Fitting a nanobody to a DUF3293 protein

How does a binder grip a surface where greasy and charged groups sit side by side? The site on this DUF3293 domain-containing protein from Acetobacteraceae runs from a helix bearing leucines and an arginine across to a strand carrying valine, glutamate and lysine. A nanobody must cover the hydrocarbon while leaving the charges with partners or water.

Target sequence: MTSPLVAAYRRSTYEAAGAAARIGRRSAAVDALLARLGVWEGGFVTAWNPYSRPMPRGWNDRMLARLRETARRLPLVEGKGGAKGWQERHLLVGGDPRRIAVLAHRFRQVAIVAVRRGQAARLVMLRPQCPSGNRSSDLNRL

Starting nanobody: QVQLVESGGGLVQPGRSLRLSCAASGYTSNIYLMAWYRQAPGKQRELVASIYRGGATEYADSVKGRFTISRDNGKNTVYLQMNSLKPEDTAVYYCNVNSSDYWGQGTQVTVSS

Predicted structure:
């Protein structure tokens, strides 16, 4: 039922400023961090490894810097996401998760982790898994 | 280029005070979280105090009531007023911004008779 990609996100921990989130779990520490940032909600977002494809560290960090610059008017702190044996740098960005999702989509990300004070962290998929097969001219309708 | 420059450390006797400063430069975006950490020899770096852009603060239990963190509006500078210093406060003190993994050289604080 759950795709391997979604399962990988659900096994991961997302952390910023000493506060940790896991999908499907509430976190008092994340709630407090959001309150201190002056927001009710936000999202963990990265620009590393677009479409979940590994890229060199230097390239990944340059993309994250561009994401940071694009989000410069939103509250943000540095963070990370990952599991044992691997990590990606992230930002925790304060504000509307729909806005953060648009930002993540521009950086070719497939998901963000949305957070809201008093609620469980949730996975927001930005793009469905690309189906196989042709879609363009072979989709004939008269 | 991002830089963090800590200053204000020194050697003082127990019960005395020091005021640390840290200037952050090279940032093109707002700094939402500024913090002081410290690291004693053989120990891991630990959070001492943090301050958010909106004024909310956090303190390690070991420094509550003795240390005060503050920040200067518009200068990207964070301060740590350290009163009633104890030998246990001996460490290199580092500032940090936005919980990043970038660290300056730090400033040494030594509290000794």
């Amino acid at each position: 039922m759950t795709s391997p990609l979604v399962a990988a996100y659900r096994r991961s921990t997302y952390e910023a400023a000493g506060a940790a989130a896991r999908i499907g779990r509430r976190s008092a520490a994340v709630d407090a961090l959001l309150a201190r940032l002056g927001v009710w909600e936000g999202g963990f977002v990265t620009a590393w490894n677009p479409y979940s494809r590994p890229m060199p560290r230097g390239w990944n960090d340059r993309m994250l810097a561009r994401l940071r610059e694009t989000a410069r008017r939103l509250p943000l702190v540095e963070g990370k996401g990952g599991a044992k044996g691997w990590q990606e740098r992230h930002l925790l960005v304060g504000g509307d998760p729909r806005r953060i999702a648009v930002l993540a989509h521009r950086f070719r990300q497939v998901a963000i982790v949305a957070v809201r004070r008093g609620q469980a962290a949730r996975l927001v998929m930005l793009r469905p898994q690309c189906p196989s097969g042709n879609r363009s001219s072979d989709l004939n309708r008269l | 280029q991002v830089q963090l420059v800590e200053s204000g450390g020194g050697l003082v006797q127990p019960g005395r005070s020091l005021r640390l400063s840290c200037a952050a430069s090279g940032y093109t975006s707002n700094i939402y979280l500024m913090a002081w950490y410290r690291q004693a020899p053989g120990k891991q770096r630990e959070l001492v105090a943090s301050i958010y852009r909106g004024g909310a603060t956090e303190y390690a239990d070991s420094v509550k009531g003795r240390f005060t963190i503050s920040r200067d509006n518009g200068k990207n500078t964070v301060y740590l007023q350290m009163n009633s210093l104890k030998p246990e406060d001996t460490a290199v003190y580092y500032c940090n911004v936005n919980s990043s993994d970038y660290w300056g050289q730090g400033t040494q604080v030594t509290v000794s008779s």

Every structure and binding outcome here comes from computation, with nothing measured. Numbering is sequential along each chain, without an antibody scheme. Each trial alters the template, the best design so far, and is compared with it.

1. What happens when Thr28 to Ser and Leu33 to Phe are made in CDR1? Result: the variant is expected to be a weaker binder, so the template stays. Thr28 hydrogen-bonds to target Glu69, whereas serine only grazes that area. The nanobody's Leu33 rests against target Val77, which the larger, flatter phenylalanine scarcely reaches. Either loss could be responsible, and a new salt bridge from Asp101 to target Arg89 does not appear to compensate.

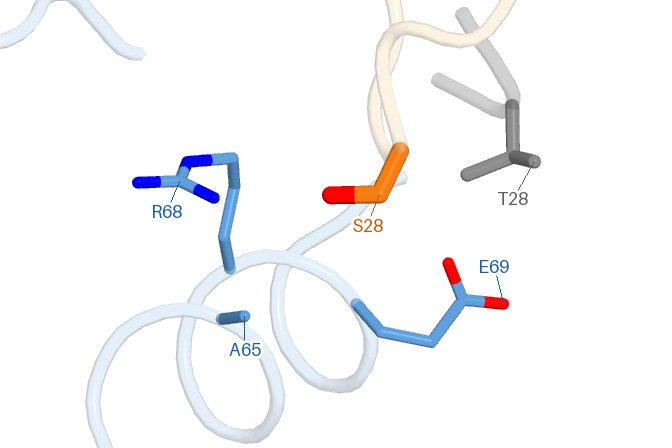
Thr28 to Ser near target Ala65, Arg68 and Glu69, with the old side chain gray, the new one orange and target residues blue. Dashes in these pictures mark polar contacts in a single prediction; the discussion ignores those that don't recur across predictions.

2. How about Thr28 to Ile in CDR1 with Ser99 to Tyr in CDR3? Result: computed binding goes down sharply, and both are dropped. Isoleucine has no hydroxyl for target Glu69 and leans on Arg68 instead. Ser99 hydrogen-bonds to the backbone of target Ala17, while tyrosine spreads over target Ala17, Leu33 and Val77 and bonds to Arg36. The nanobody shifts, and its own Leu33 loses Val77, so the bulky ring may be displacing useful contacts.

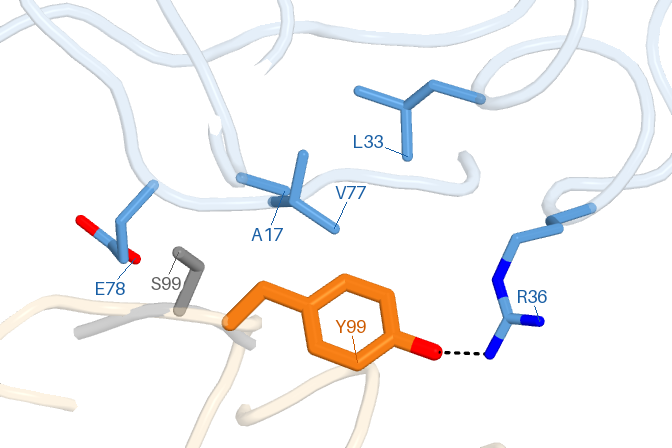
Ser99 to Tyr among target Ala17, Leu33, Arg36 and Val77.

3. What does Tyr52 to Ser do in CDR2? Result: it is expected to reduce affinity and is not kept. Tyrosine covers Leu33, Arg36 and Leu37 on the target helix. Serine stays against Arg36 and hydrogen-bonds to its backbone but reaches neither leucine, which probably costs more than the new bond repays.

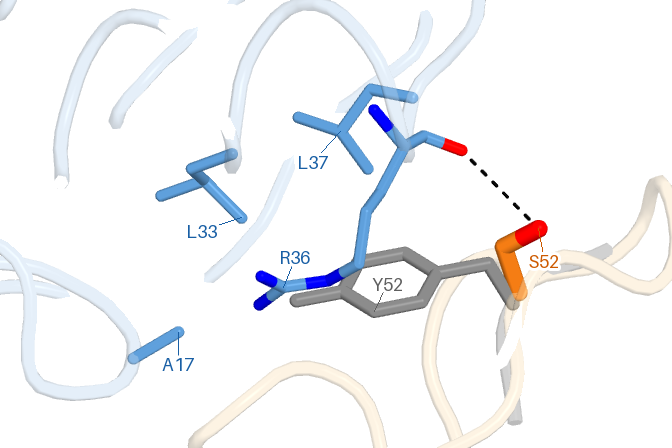
Tyr52 to Ser facing target Leu33, Arg36 and Leu37.

4. And Tyr32 to Arg, in CDR1? Result: this is expected to hurt badly, leaving the template as it was. The tyrosine lies against target Leu74 and Pro75, while arginine holds only the proline. A flexible cation is probably a poor substitute for a ring on this nonpolar patch, particularly with target Arg72 and Arg73 nearby.

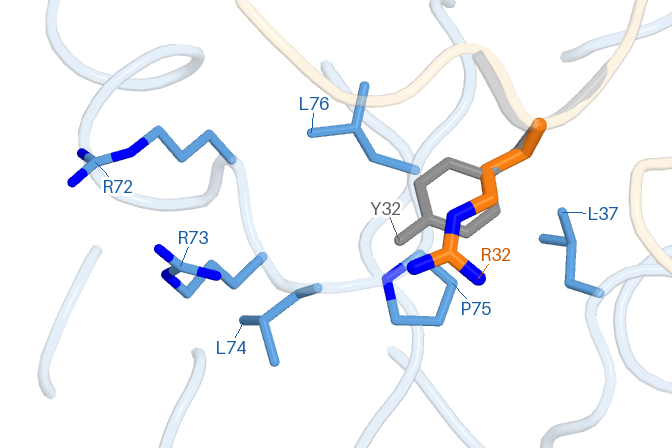
Tyr32 to Arg beside target Arg72, Arg73, Leu74 and Pro75.

5. What follows from Tyr52 to Phe together with Asn98 to Gly in CDR3? Result: the design is expected to be a much weaker binder and is set aside. Phenylalanine keeps target Arg36 and Leu37 but lets go of Leu33. Asn98 forms a backbone-to-backbone hydrogen bond with target Glu78. In the shifted pose, Gly98 bonds to target Ala17 and Ser99 takes over Glu78. Glycine's flexibility may let the loop slip, though neither change is tested alone.

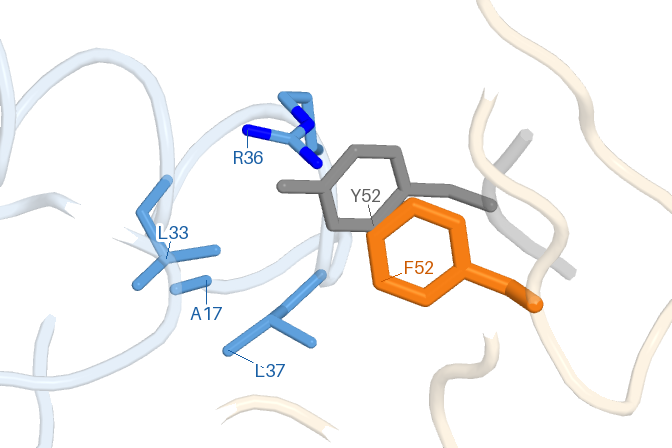
Tyr52 to Phe near target Leu33, Arg36 and Leu37.

6. How does Ala56 to Gly in CDR2 fare alongside Asn98 to Tyr? Result: computed binding falls steeply, and the template stands. Ala56 touches target Arg36 with a methyl group that glycine lacks, and tyrosine brings bulk to where Asn98 meets the target strand. The variant cannot be placed reliably, so there are no new contacts to explain the fall.

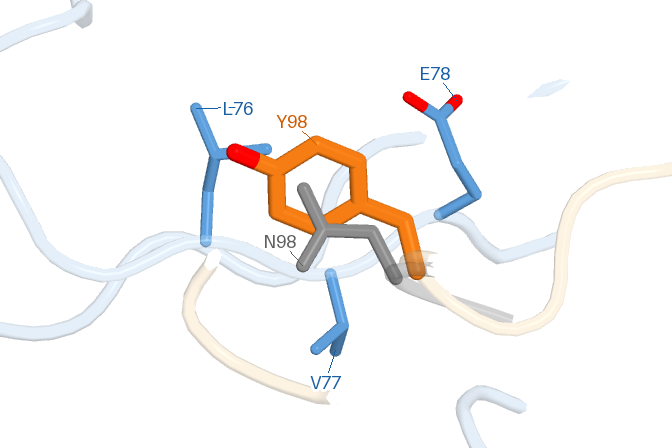
Asn98 to Tyr by target Leu76, Val77 and Glu78, with the variant laid onto the template's pose.

7. What about Tyr52 to Arg with Ser99 to Gly? Result: the pair is expected to enhance affinity and enters the template. Where tyrosine covered target Leu33, Arg36 and Leu37, arginine lies along Leu37 and Gly38, at the end of the helix. Glycine gives up serine's hydrogen bond to target Ala17 and makes only glancing contact. The nanobody resettles: Tyr32 leaves target Leu74 for Leu37, bonding to its backbone, and Glu58 loses its salt bridge to target Arg36. The benefit may lie in this new seating, which cannot be credited to either change alone.

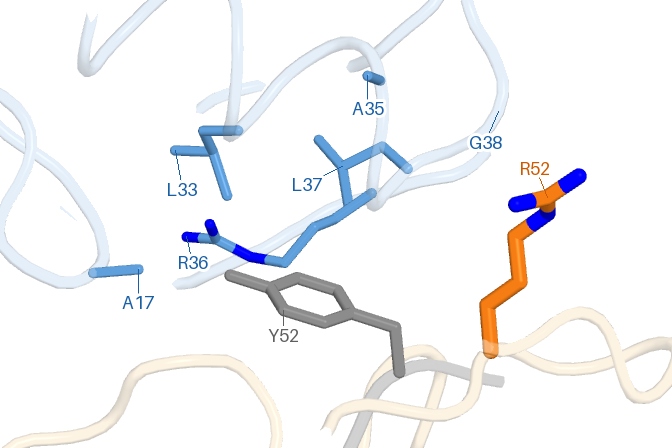
Tyr52 to Arg near target Leu33, Arg36, Leu37 and Gly38.

8. What is the effect of Glu58 to Asp in CDR2? Result: computed binding goes up, and Asp58 is carried forward. The side chain keeps its charge and is one methylene shorter. Both acids rest against target Arg36 without a salt bridge, so the contacts do not explain the gain.

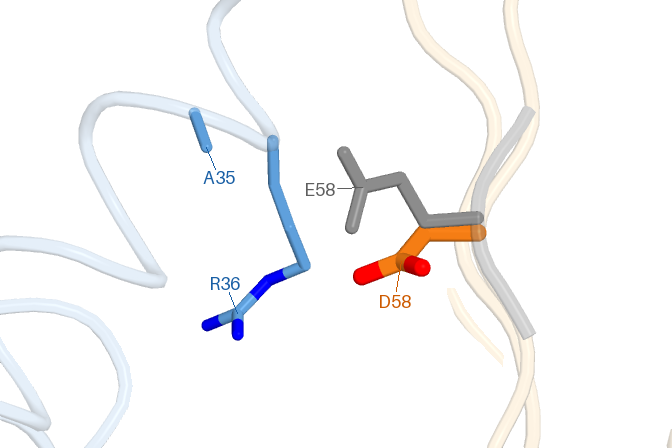
Glu58 to Asp next to target Ala35 and Arg36.

9. Where do Asp58 to Gln and, in CDR3, Asp101 to Phe lead? Result: this variant is expected to be a stronger binder and becomes the template. Neutral glutamine still touches target Arg36. Asp101 only brushes target Arg89, but phenylalanine lies across Glu78, Gly79, Lys80 and Arg89. Glycine leaves room for a ring, and the long charged side chains offer hydrocarbon stems to lean on. Tyr27, Asn30 and the nanobody's Leu33 also gain contacts. The ring is a plausible source of the gain, although it arrives together with Gln58.

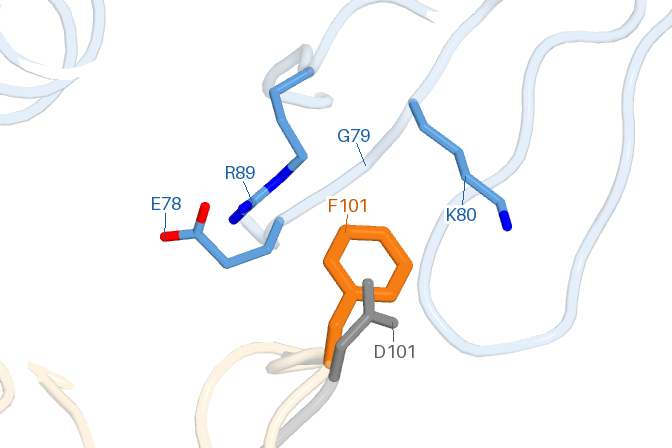
Asp101 to Phe with target Glu78, Gly79, Lys80 and Arg89.

10. What comes of Gln58 to Leu plus Phe101 to His? Result: they are expected to reduce affinity greatly, and neither stays. Leucine removes a polar group beside target Arg36, and histidine puts a smaller, more polar ring where phenylalanine covered the strands. No trustworthy binding mode emerges, so the cause remains open.

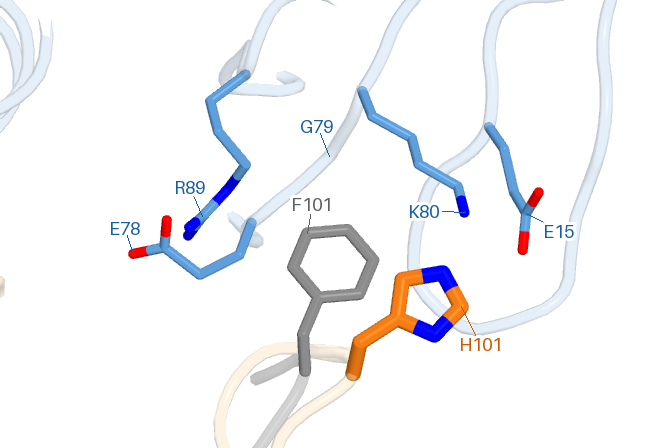
Phe101 to His near target Glu78, Gly79, Lys80 and Arg89, with the variant superposed on the template's pose.

11. What if the nanobody takes Leu33 to Glu? Result: computed binding drops a long way, so leucine remains. In the template it nestles against target Arg36, Leu37 and Val77. Glutamate might seem a partner for the arginine, but burying a charge beside two nonpolar residues is likely costly. That is an inference, since the variant's position on the target is uncertain.

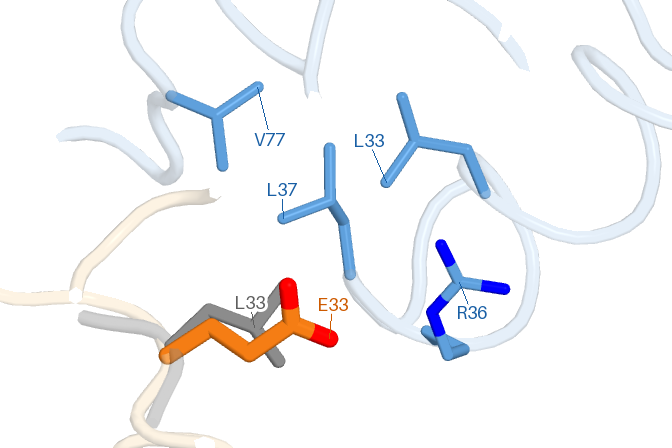
Nanobody Leu33 to Glu near target Arg36, Leu37 and Val77, overlaid on the template's pose.

12. Does Ser29 to Thr in CDR1 matter? Result: computed binding is about the same, and the template keeps serine. Both residues touch target Arg68, so the extra methyl finds no new partner. Tyr27 loses its packing against target Glu78 and Asn30 its bond to the Arg72 backbone, with little apparent cost.

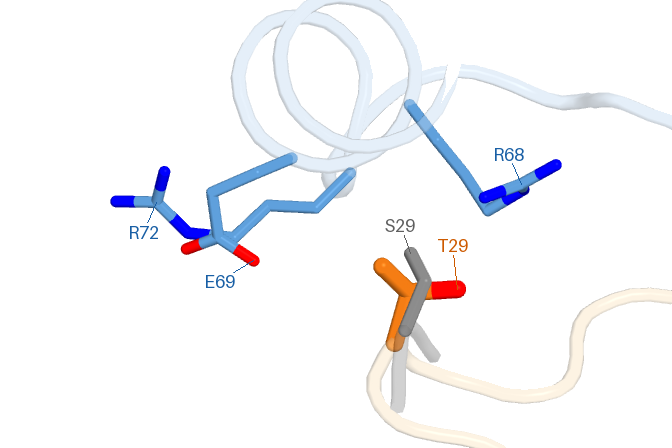
Ser29 to Thr near target Arg68, Glu69 and Arg72.

13. How do Tyr32 to Trp and Arg52 to Lys perform together? Result: they are expected to hurt and are discarded. Tryptophan contacts target Arg73, Leu74 and Pro75 and bonds to the Leu74 backbone, but abandons tyrosine's hold on Leu37. Arg52 by now hydrogen-bonds to the backbone of target Ala35 and Arg36, whereas lysine keeps only the contact with Leu37 and Gly38. Both changes remove bonds to the end of the helix, a likely reason for the decline.

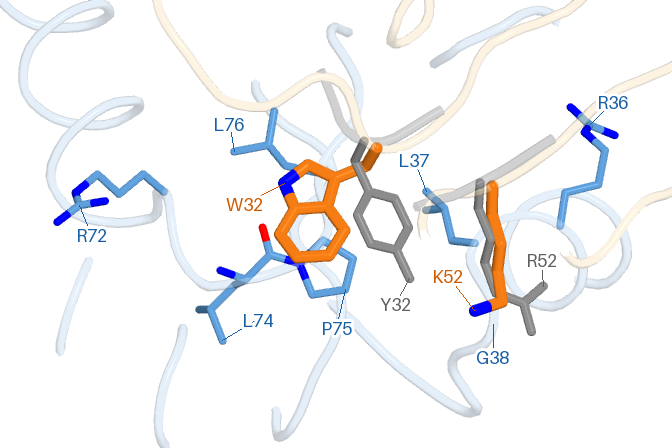
Tyr32 to Trp and Arg52 to Lys around target Arg36, Leu37, Gly38, Leu74 and Pro75.

14. What happens with Arg52 to Phe and Gln58 to Glu? Result: computed binding goes down, and the template is unchanged. Phenylalanine covers target Leu33, Arg36 and Leu37, and glutamate restores the salt bridge to Arg36. However, a phenyl ring cannot make arginine's backbone bonds, and as the pose shifts, Asn30 and Tyr32 lose theirs too. Those losses seem to outweigh the ion pair.

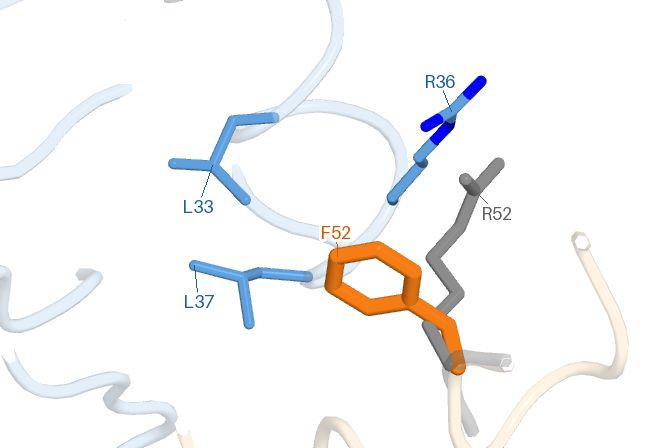
Arg52 to Phe beside target Leu33, Arg36 and Leu37, with the old binder laid onto the new pose.

15. What does Asn30 to Ser do in CDR1? Result: expected affinity is essentially unchanged, and Asn30 is retained. Either residue hydrogen-bonds to the backbone of target Arg72, suggesting that both small polar side chains suit this spot.

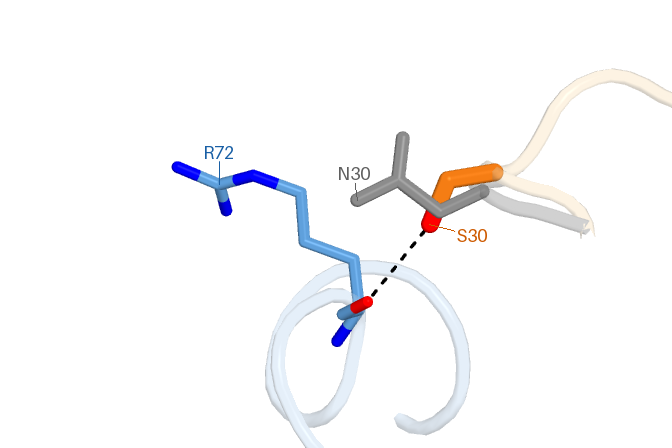
Asn30 to Ser next to target Arg72.

The best design is the one from trial 9, which differs from the start by Tyr52 to Arg, Glu58 to Gln, Ser99 to Gly and Asp101 to Phe. It is expected to be a far stronger binder, and its interface is predicted with confidence.

Final nanobody: QVQLVESGGGLVQPGRSLRLSCAASGYTSNIYLMAWYRQAPGKQRELVASIRRGGATQYADSVKGRFTISRDNGKNTVYLQMNSLKPEDTAVYYCNVNGSFYWGQGTQVTVSS

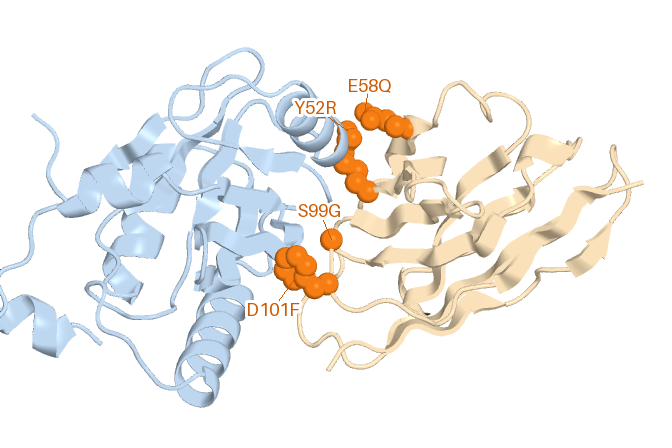
The final complex, with the target pale blue, the nanobody pale orange and side chains that differ from the start as orange spheres.

So what does this target want? At its helix, the predictions favor nanobody Arg52 bonding to the backbone of Ala35 and Arg36, Tyr32 bridging target Leu37 and Pro75, and an aliphatic Leu33 against target Leu37 and Val77. Position 58 does well with aspartate or glutamine, and needs no salt bridge. At the target's strands, they favor Phe101 over Glu78 to Lys80 and Arg89, Asn98 pairing with the Glu78 backbone, and a minimal residue at 99. Several of these preferences rest on paired changes. Positions 29 and 30 tolerate small polar swaps. The clearest things to avoid, by these predictions, are arginine at 32, glutamate at 33 and shrinking position 52 to serine.